The target is a HIT domain-containing protein from the Microgenomates group.

Target sequence: MVKDCIFCQEIEDIKHNKIDPFFVTELKTGYVSLGHNQYYRGYCLFISKIHASELHKLDSEFKKQFLIEMALVGEVIHTSFQPKKINIELLGNSHPHLHWHIIPRYKHDILPKIPVWNNSEFLKNKKRPSESQLNSLKKVLLYGFDTILKG

Starting nanobody binder, numbered sequentially along the chain: QVQLQESGGGLVQAGDSLRLSCAASGRTDIILTMGWFRQAPGKEREFVAASLVLPRYADSVKGRFTISRNNAKNTVYLQMNSLKPEDTAVYYCVALNFTLRSGGIRVSQVDYWGQGTQVTVSS

The two are predicted to dock like this:
Amino acid sequence: MVKDCIFCQEIEDIKHNKIDPFFVTELKTGYVSLGHNQYYRGYCLFISKIHASELHKLDSEFKKQFLIEMALVGEVIHTSFQPKKINIELLGNSHPHLHWHIIPRYKHDILPKIPVWNNSEFLKNKKRPSESQLNSLKKVLLYGFDTILKG
Amino acid sequence: QVQLQESGGGLVQAGDSLRLSCAASGRTDIILTMGWFRQAPGKEREFVAASLVLPRYADSVKGRFTISRNNAKNTVYLQMNSLKPEDTAVYYCVALNFTLRSGGIRVSQVDYWGQGTQVTVSS
Repeated sequence: MVKDCIFCQEIEDIKHNKIDPFFVTELKTGYVSLGHNQYYRGYCLFISKIHASELHKLDSEFKKQFLIEMALVGEVIHTSFQPKKINIELLGNSHPHLHWHIIPRYKHDILPKIPVWNNSEFLKNKKRPSESQLNSLKKVLLYGFDTILKG
Repeated sequence: QVQLQESGGGLVQAGDSLRLSCAASGRTDIILTMGWFRQAPGKEREFVAASLVLPRYADSVKGRFTISRNNAKNTVYLQMNSLKPEDTAVYYCVALNFTLRSGGIRVSQVDYWGQGTQVTVSS
């Protein structure tokens, strides 16, 4: 467990089964959580179970599964929310523990052709969902996982 | 509320298979996790399985039991293969109004219980 890593702490909270209304599901290589800012409805994080700063530092088999599962999360979000485009971003300058931002982009979004991090409304006008809205988002995502993994 | 209706219990011989079903009704919109517990005579209720994207199982049933879910029907299934006399119990369908994050379901976490269905495995 890496001290001062917010994602390592989140993983420890998961192991202790602390309630988190943003948690969606565990996969083989990581955890899916809803982003706290739902300005882009259905925005999720896919957080690696392994603390590593770069993809190339991962064990080969884990890395392959991690990439496949990232693509799976993207597909589930696309099926669930029917956006115009999915943005999938591996950044980590502030928090190097590997995590994907998986962000649906909609036809009527403000500034739909620029990176989400250049949209000042996303950054300033945070859309924190209610518990009821979170439960609805989670139900839709969980149904999506079930459907795609069954097929 | 939520009502949980189990079916599929019965009397079978060791080595046989059974399939349990549990249909949820009422406020199914609030259900985020479904699963199974069991209670053998004179024992406490024990976790059996949870229906998640990666399903969870008690060690005693891993490899023999398979949990599955039909979200459109709000129904969860427990396929029980290679049954042993030790599997004899009342099997309870359970539901949670949150997503189980780690491990199995603890009794204190259960929001809704079914009435139970008897499974008896003879030698």

All structures and binding effects are computational predictions, with no experimental measurements behind them.

## Candidate 1: D29W and S102W

In the starting design, which is the first baseline, Asp29 in CDR1 grazes target Lys139. Ser102 in CDR3 rests against target Ile14 and Lys15, and its backbone hydrogen-bonds to Asn17. With D29W and S102W, predicted binding comes out far weaker than for the baseline. No reliable binding mode emerges. Either tryptophan may be too bulky, but their effects cannot be separated.

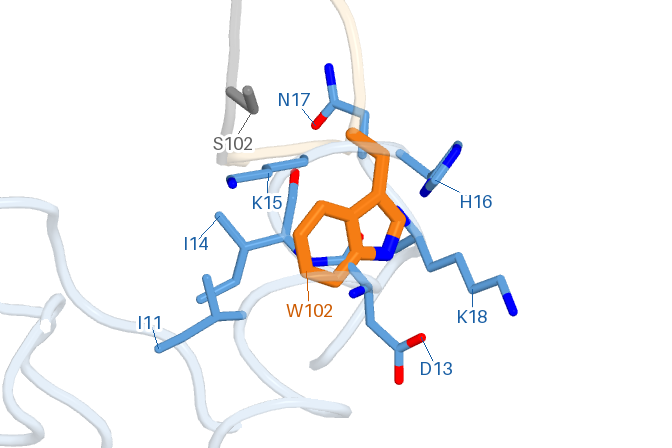
S102W is overlaid on the baseline pose near target Ile14, Lys15 and Asn17, with the old side chain gray, the new one orange and target residues blue. These views use one predicted model apiece and draw its polar contacts as dashes; the text follows the consensus of the predictions, so the two can differ.

## Candidate 2: T99Y and Q109Y

Both edits fall in CDR3, where Thr99 lies against target Phe23 and Gln109 brushes target Asn17. In the prediction, the pair seems to hurt binding severely. The binder's placement becomes uncertain, perhaps because one or both rings crowd the interface.

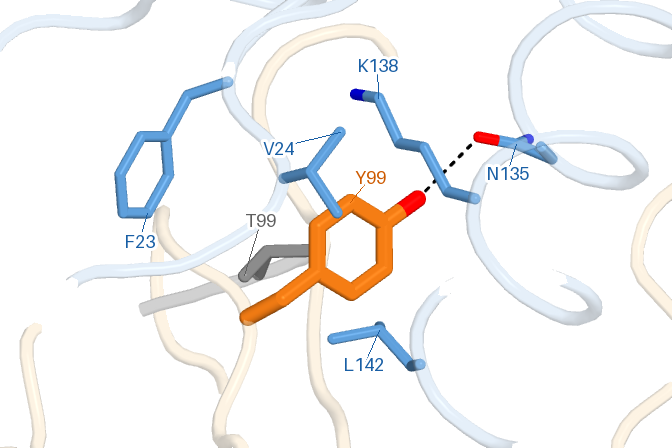
T99Y is shown with target Phe23, Val24, Lys138 and Leu142.

## Candidate 3: L32V

Leu32 in CDR1 contacts Asn135 and Lys139 on a target helix. L32V is evaluated for its effect on binding, and the computed call is strongly unfavorable. No dependable complex results. Valine is also hydrophobic but may be too short to reach the helix.

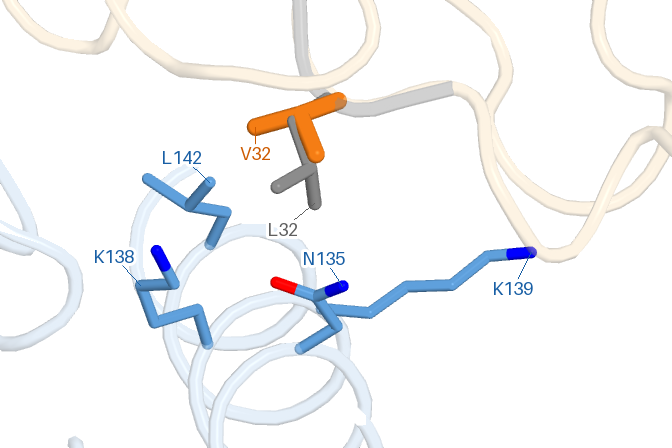
L32V is shown with target Asn135, Lys138, Lys139 and Leu142.

## Candidate 4: F98R and Q109E

In CDR3, Phe98 has no persistent target contact, and Gln109 only skims target Asn17. Benchmarked against the baseline, the variant ranks higher for predicted binding, and both edits are carried forward.

Arg98 hydrogen-bonds to the backbone of target Asn17 and leans on Ile19, while Glu109 also hydrogen-bonds to Asn17. Binder Thr99 gains hydrogen bonds to the backbone of target Phe23 and Val24, although a few contacts elsewhere lapse. The two charged side chains plausibly suit the exposed polar groups of this target loop, but neither can be credited alone.

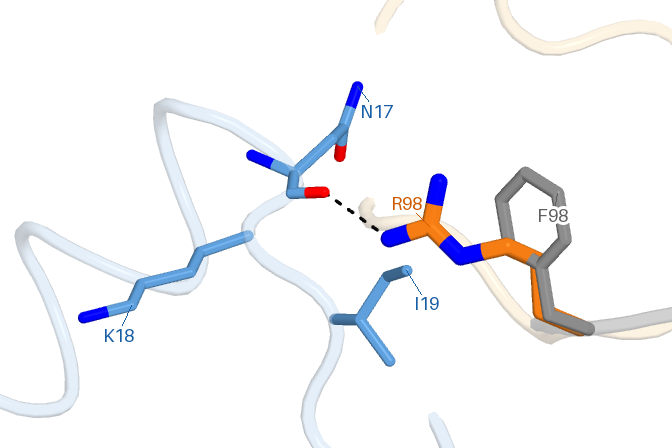
F98R is shown with target Asn17, Lys18 and Ile19.

## Candidate 5: V53H

Val53 in CDR2 sits between Thr25 on a target strand and Phe145 on a target helix. For the V53H variant, the interface is predicted to bind much worse, with no settled pose. Histidine is larger and more polar, and probably fits poorly in this largely nonpolar spot.

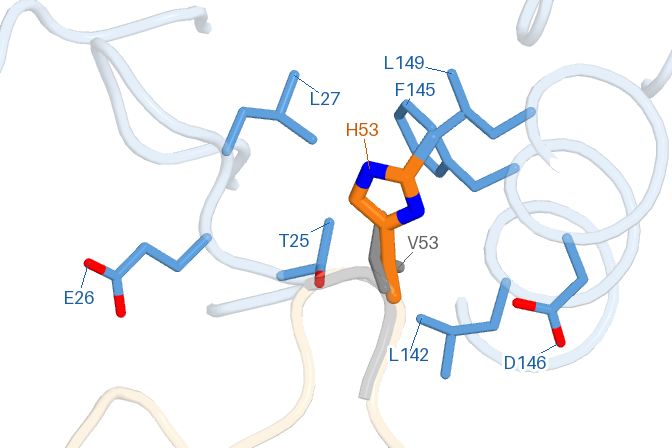
V53H is shown with target Thr25, Leu27, Leu142 and Phe145.

## Candidate 6: T99D

Binder Thr99 now hydrogen-bonds to the backbone of target Phe23 and Val24, and touches both residues and Leu142. With T99D, computed binding comes out far below the baseline, and the complex is poorly defined. Aspartate likely pays a penalty for burying its charge among hydrophobic residues.

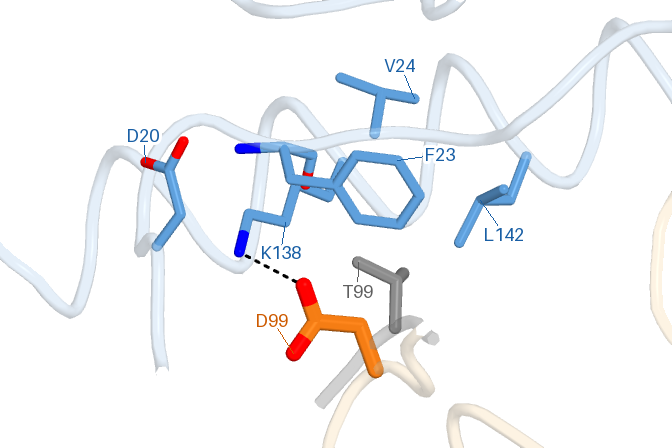
T99D is shown with target Phe23, Val24 and Leu142.

## Candidate 7: V53L

This edit lengthens binder Val53, which contacts target Thr25 and Phe145, by one carbon. V53L seems to hurt modelled binding badly and leaves no trustworthy pose. Because leucine is also hydrophobic, the site appears to select for size and shape.

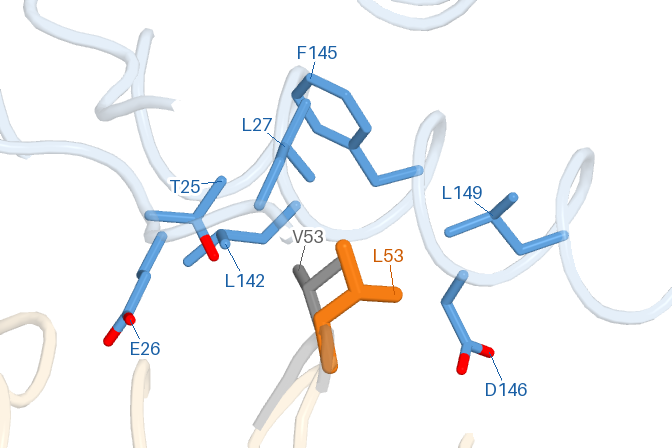
V53L is shown with target Thr25, Leu27, Phe145 and Leu149.

## Candidate 8: V53Y

An aromatic ring replaces binder Val53 beside target Thr25 and Phe145. The predicted effect of V53Y on binding is judged highly unfavorable. The binder again lacks a clear position. All three larger replacements fare alike, suggesting little room beyond valine.

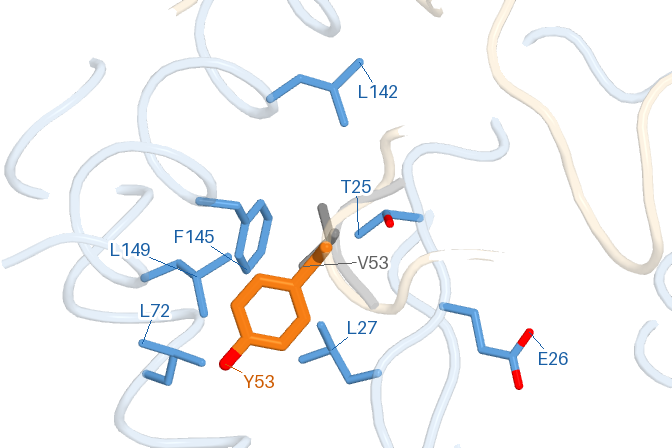
V53Y is shown with target Thr25, Leu27, Leu142 and Phe145.

## Candidate 9: T99F

Phenylalanine replaces binder Thr99, which touches target Phe23, Val24 and Leu142 and hydrogen-bonds to the backbone of the first two. Against the baseline, T99F ranks far lower for predicted binding. No credible pose is found, so the ring is probably too large despite its hydrophobic neighbors.

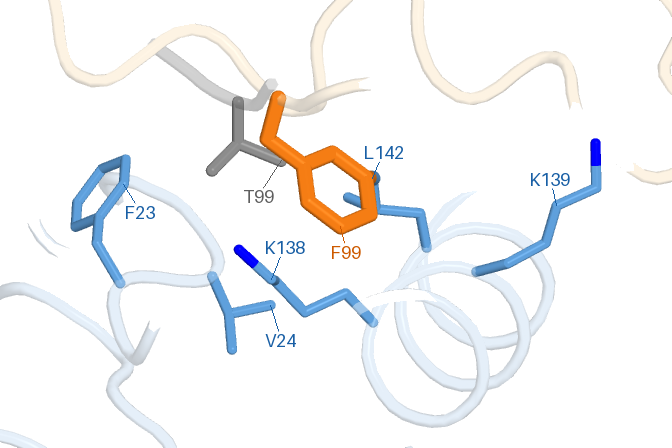
T99F is shown with target Phe23, Val24, Lys138 and Leu142.

## Candidate 10: E109R

This edit reverses the charge of binder Glu109, which touches and hydrogen-bonds to target Asn17. The E109R interface is expected to bind worse than the baseline. Arg109 only grazes Asn17, and binder Thr99 loses its hydrogen bond to target Val24 and its contact with Leu142. Arginine may be a poorer partner for Asn17, and might repel binder Arg98, which engages the same residue.

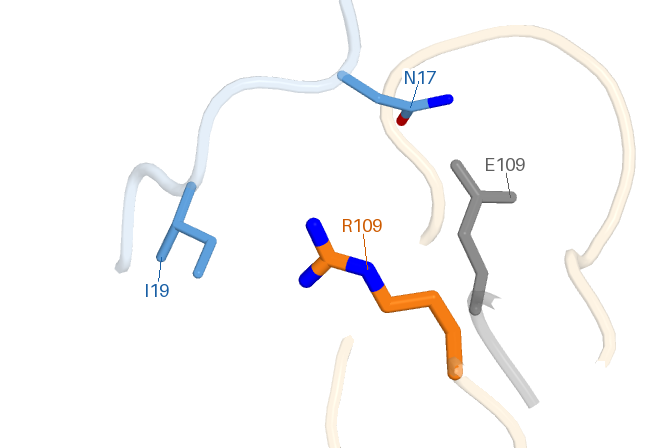
E109R is shown with target Asn17 and Ile19.

## Candidate 11: I31Q

Ile31 in CDR1 hydrogen-bonds through its backbone to target Lys139. With I31Q, predicted binding comes out much weaker, and the binding mode is unresolved. The contacts do not explain this, since glutamine has the same backbone. The isoleucine side chain may help shape CDR1.

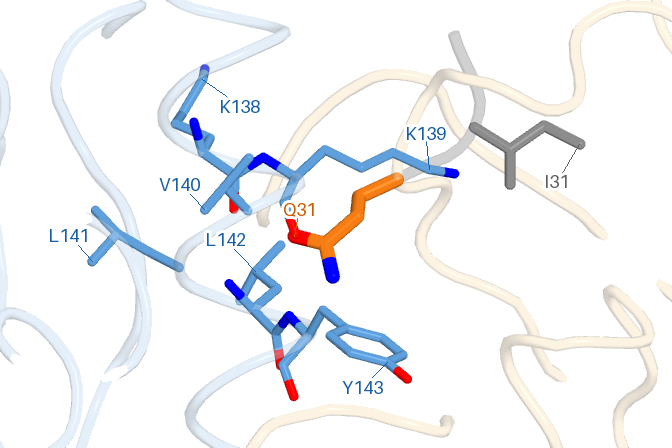
I31Q is overlaid on the baseline pose near target Lys139, Leu142 and Tyr143.

## Candidate 12: R101F

Arg101 in CDR3 lies along target Ile14, Lys15 and Glu26, and hydrogen-bonds to the Lys15 backbone. R101F seems to matter little for predicted binding and is not kept. Phe101 retains those three neighbors and adds target Ile11, Phe23 and Tyr31. The wider hydrophobic contact may offset the lost hydrogen bond and a lost contact between binder Thr99 and target Leu142.

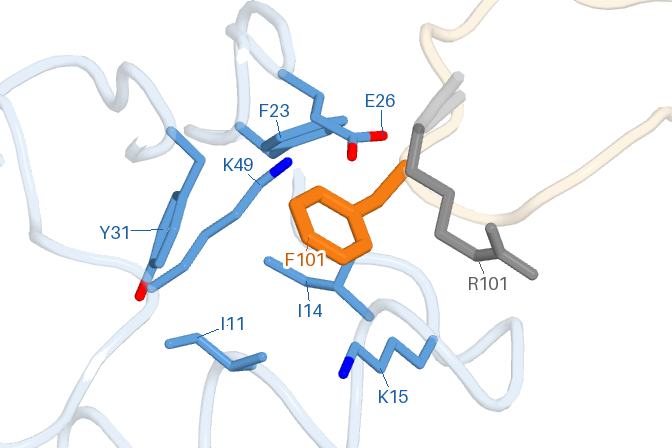
R101F is shown with target Ile11, Ile14, Lys15, Phe23, Glu26 and Tyr31.

## Candidate 13: L100I

Leu100 in CDR3 rests against target Asn17. The computed call on binding for L100I is favorable, and the variant becomes the baseline. Ile100 still touches Asn17, while binder Thr99 loses its hydrogen bond to target Val24 and its contact with Leu142. These changes do not account for the gain, though isoleucine's branching next to the backbone might steady CDR3.

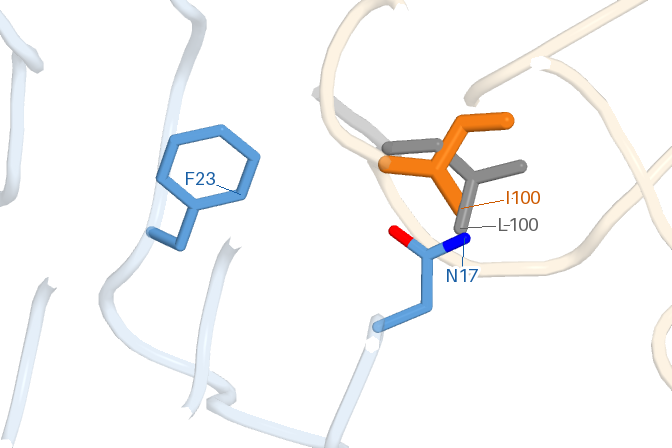
L100I is shown with target Asn17 and Phe23.

## Candidate 14: T99I

In this baseline, binder Thr99 touches target Phe23 and Val24 and hydrogen-bonds to the Phe23 backbone. T99I ranks about level with the baseline for predicted binding, so threonine stays.

Ile99 gives up the hydrogen bond but additionally reaches target Lys138 and Leu142. Binder Arg101 gains a salt bridge to target Glu10, while binder Arg98 loses its hydrogen bond to target Asn17. Unlike aspartate and phenylalanine, isoleucine shares threonine's uncharged, β-branched form, which is probably what the site accommodates.

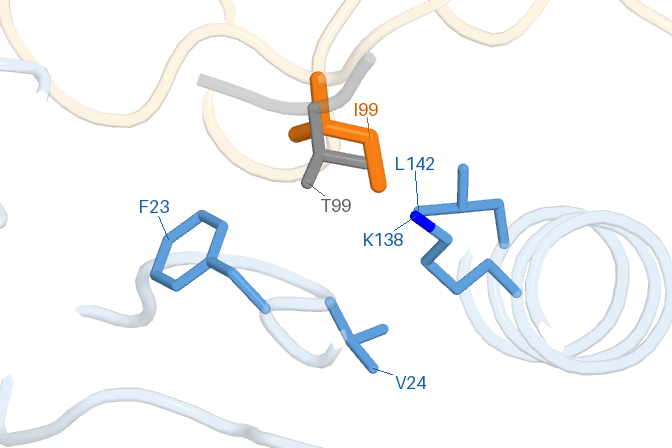
T99I is shown with target Phe23, Val24, Lys138 and Leu142.

## Candidate 15: R56W

Arg56 in CDR2 forms a salt bridge with target Glu26 in the starting design but has no lasting target contact in the current baseline. The R56W variant is predicted to bind better, and the edit is retained. Trp56 has no lasting contact either, although binder Ser102 now presses against target Glu26. The benefit may be indirect, and the contacts leave its cause unclear.

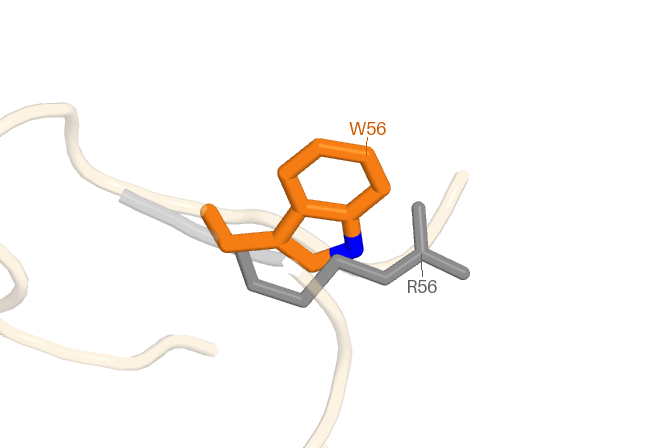
R56W is shown with no target residue close enough to be drawn.

## Candidate 16: E109Y

Binder Glu109 hydrogen-bonds to target Asn17. With E109Y, modelled binding comes out far weaker than for the baseline. Tyr109 touches Asn17 and hydrogen-bonds to its backbone, but three binder arginines lose interactions: Arg98 with the target Lys18 backbone, Arg101 with target Asn17, and framework Arg69 with target Asp146. Like arginine here, tyrosine is larger than glutamate and lacks its negative charge, which may unsettle the surrounding contacts.

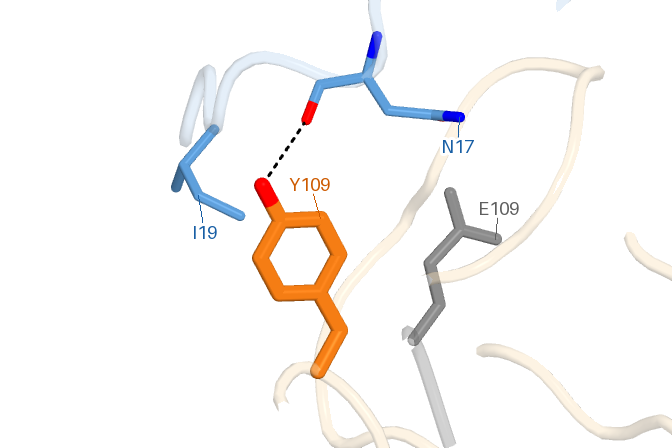
E109Y is shown with target Asn17 and Ile19.

## Resulting design

The best design carries R56W, F98R, L100I and Q109E. It is predicted to bind far better than the starting nanobody, with a confidently modelled interface.

Final sequence: QVQLQESGGGLVQAGDSLRLSCAASGRTDIILTMGWFRQAPGKEREFVAASLVLPWYADSVKGRFTISRNNAKNTVYLQMNSLKPEDTAVYYCVALNRTIRSGGIRVSEVDYWGQGTQVTVSS

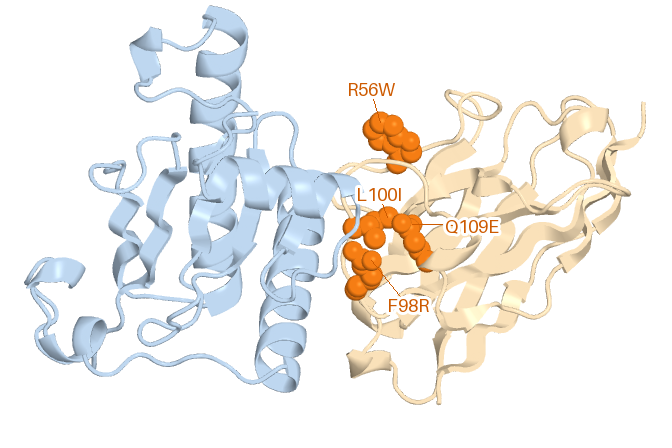
The final complex is shown with the target pale blue, the binder pale orange and the side chains that differ from the start as orange spheres.

## What the predictions favor

At the target loop from Asn17 to Ile19, the predictions favor hydrogen-bonding side chains, supplied by the pair Arg98 and Glu109. Arginine and tyrosine at binder position 109 are disfavored.

Two sites appear to need compact, uncharged, β-branched residues. Binder position 53, against target Thr25 and Phe145, favors valine over histidine, leucine and tyrosine. Binder position 99, against target Phe23 and Val24, accepts threonine or isoleucine but not aspartate or phenylalanine.

Along the target helix bearing Lys139, the predictions favor keeping binder Ile31 and the full length of Leu32. Binder Thr28 and the framework residues Arg69 and Asn71 add polar contacts to target Lys139 and Asp146, but they are not varied.

Binder position 101, beside target Ile14, takes arginine or phenylalanine about equally. Ile100 and Trp56 improve predicted binding without adding contacts of their own. Elsewhere, the predictions mostly argue against adding bulk where a small binder residue already meets the target.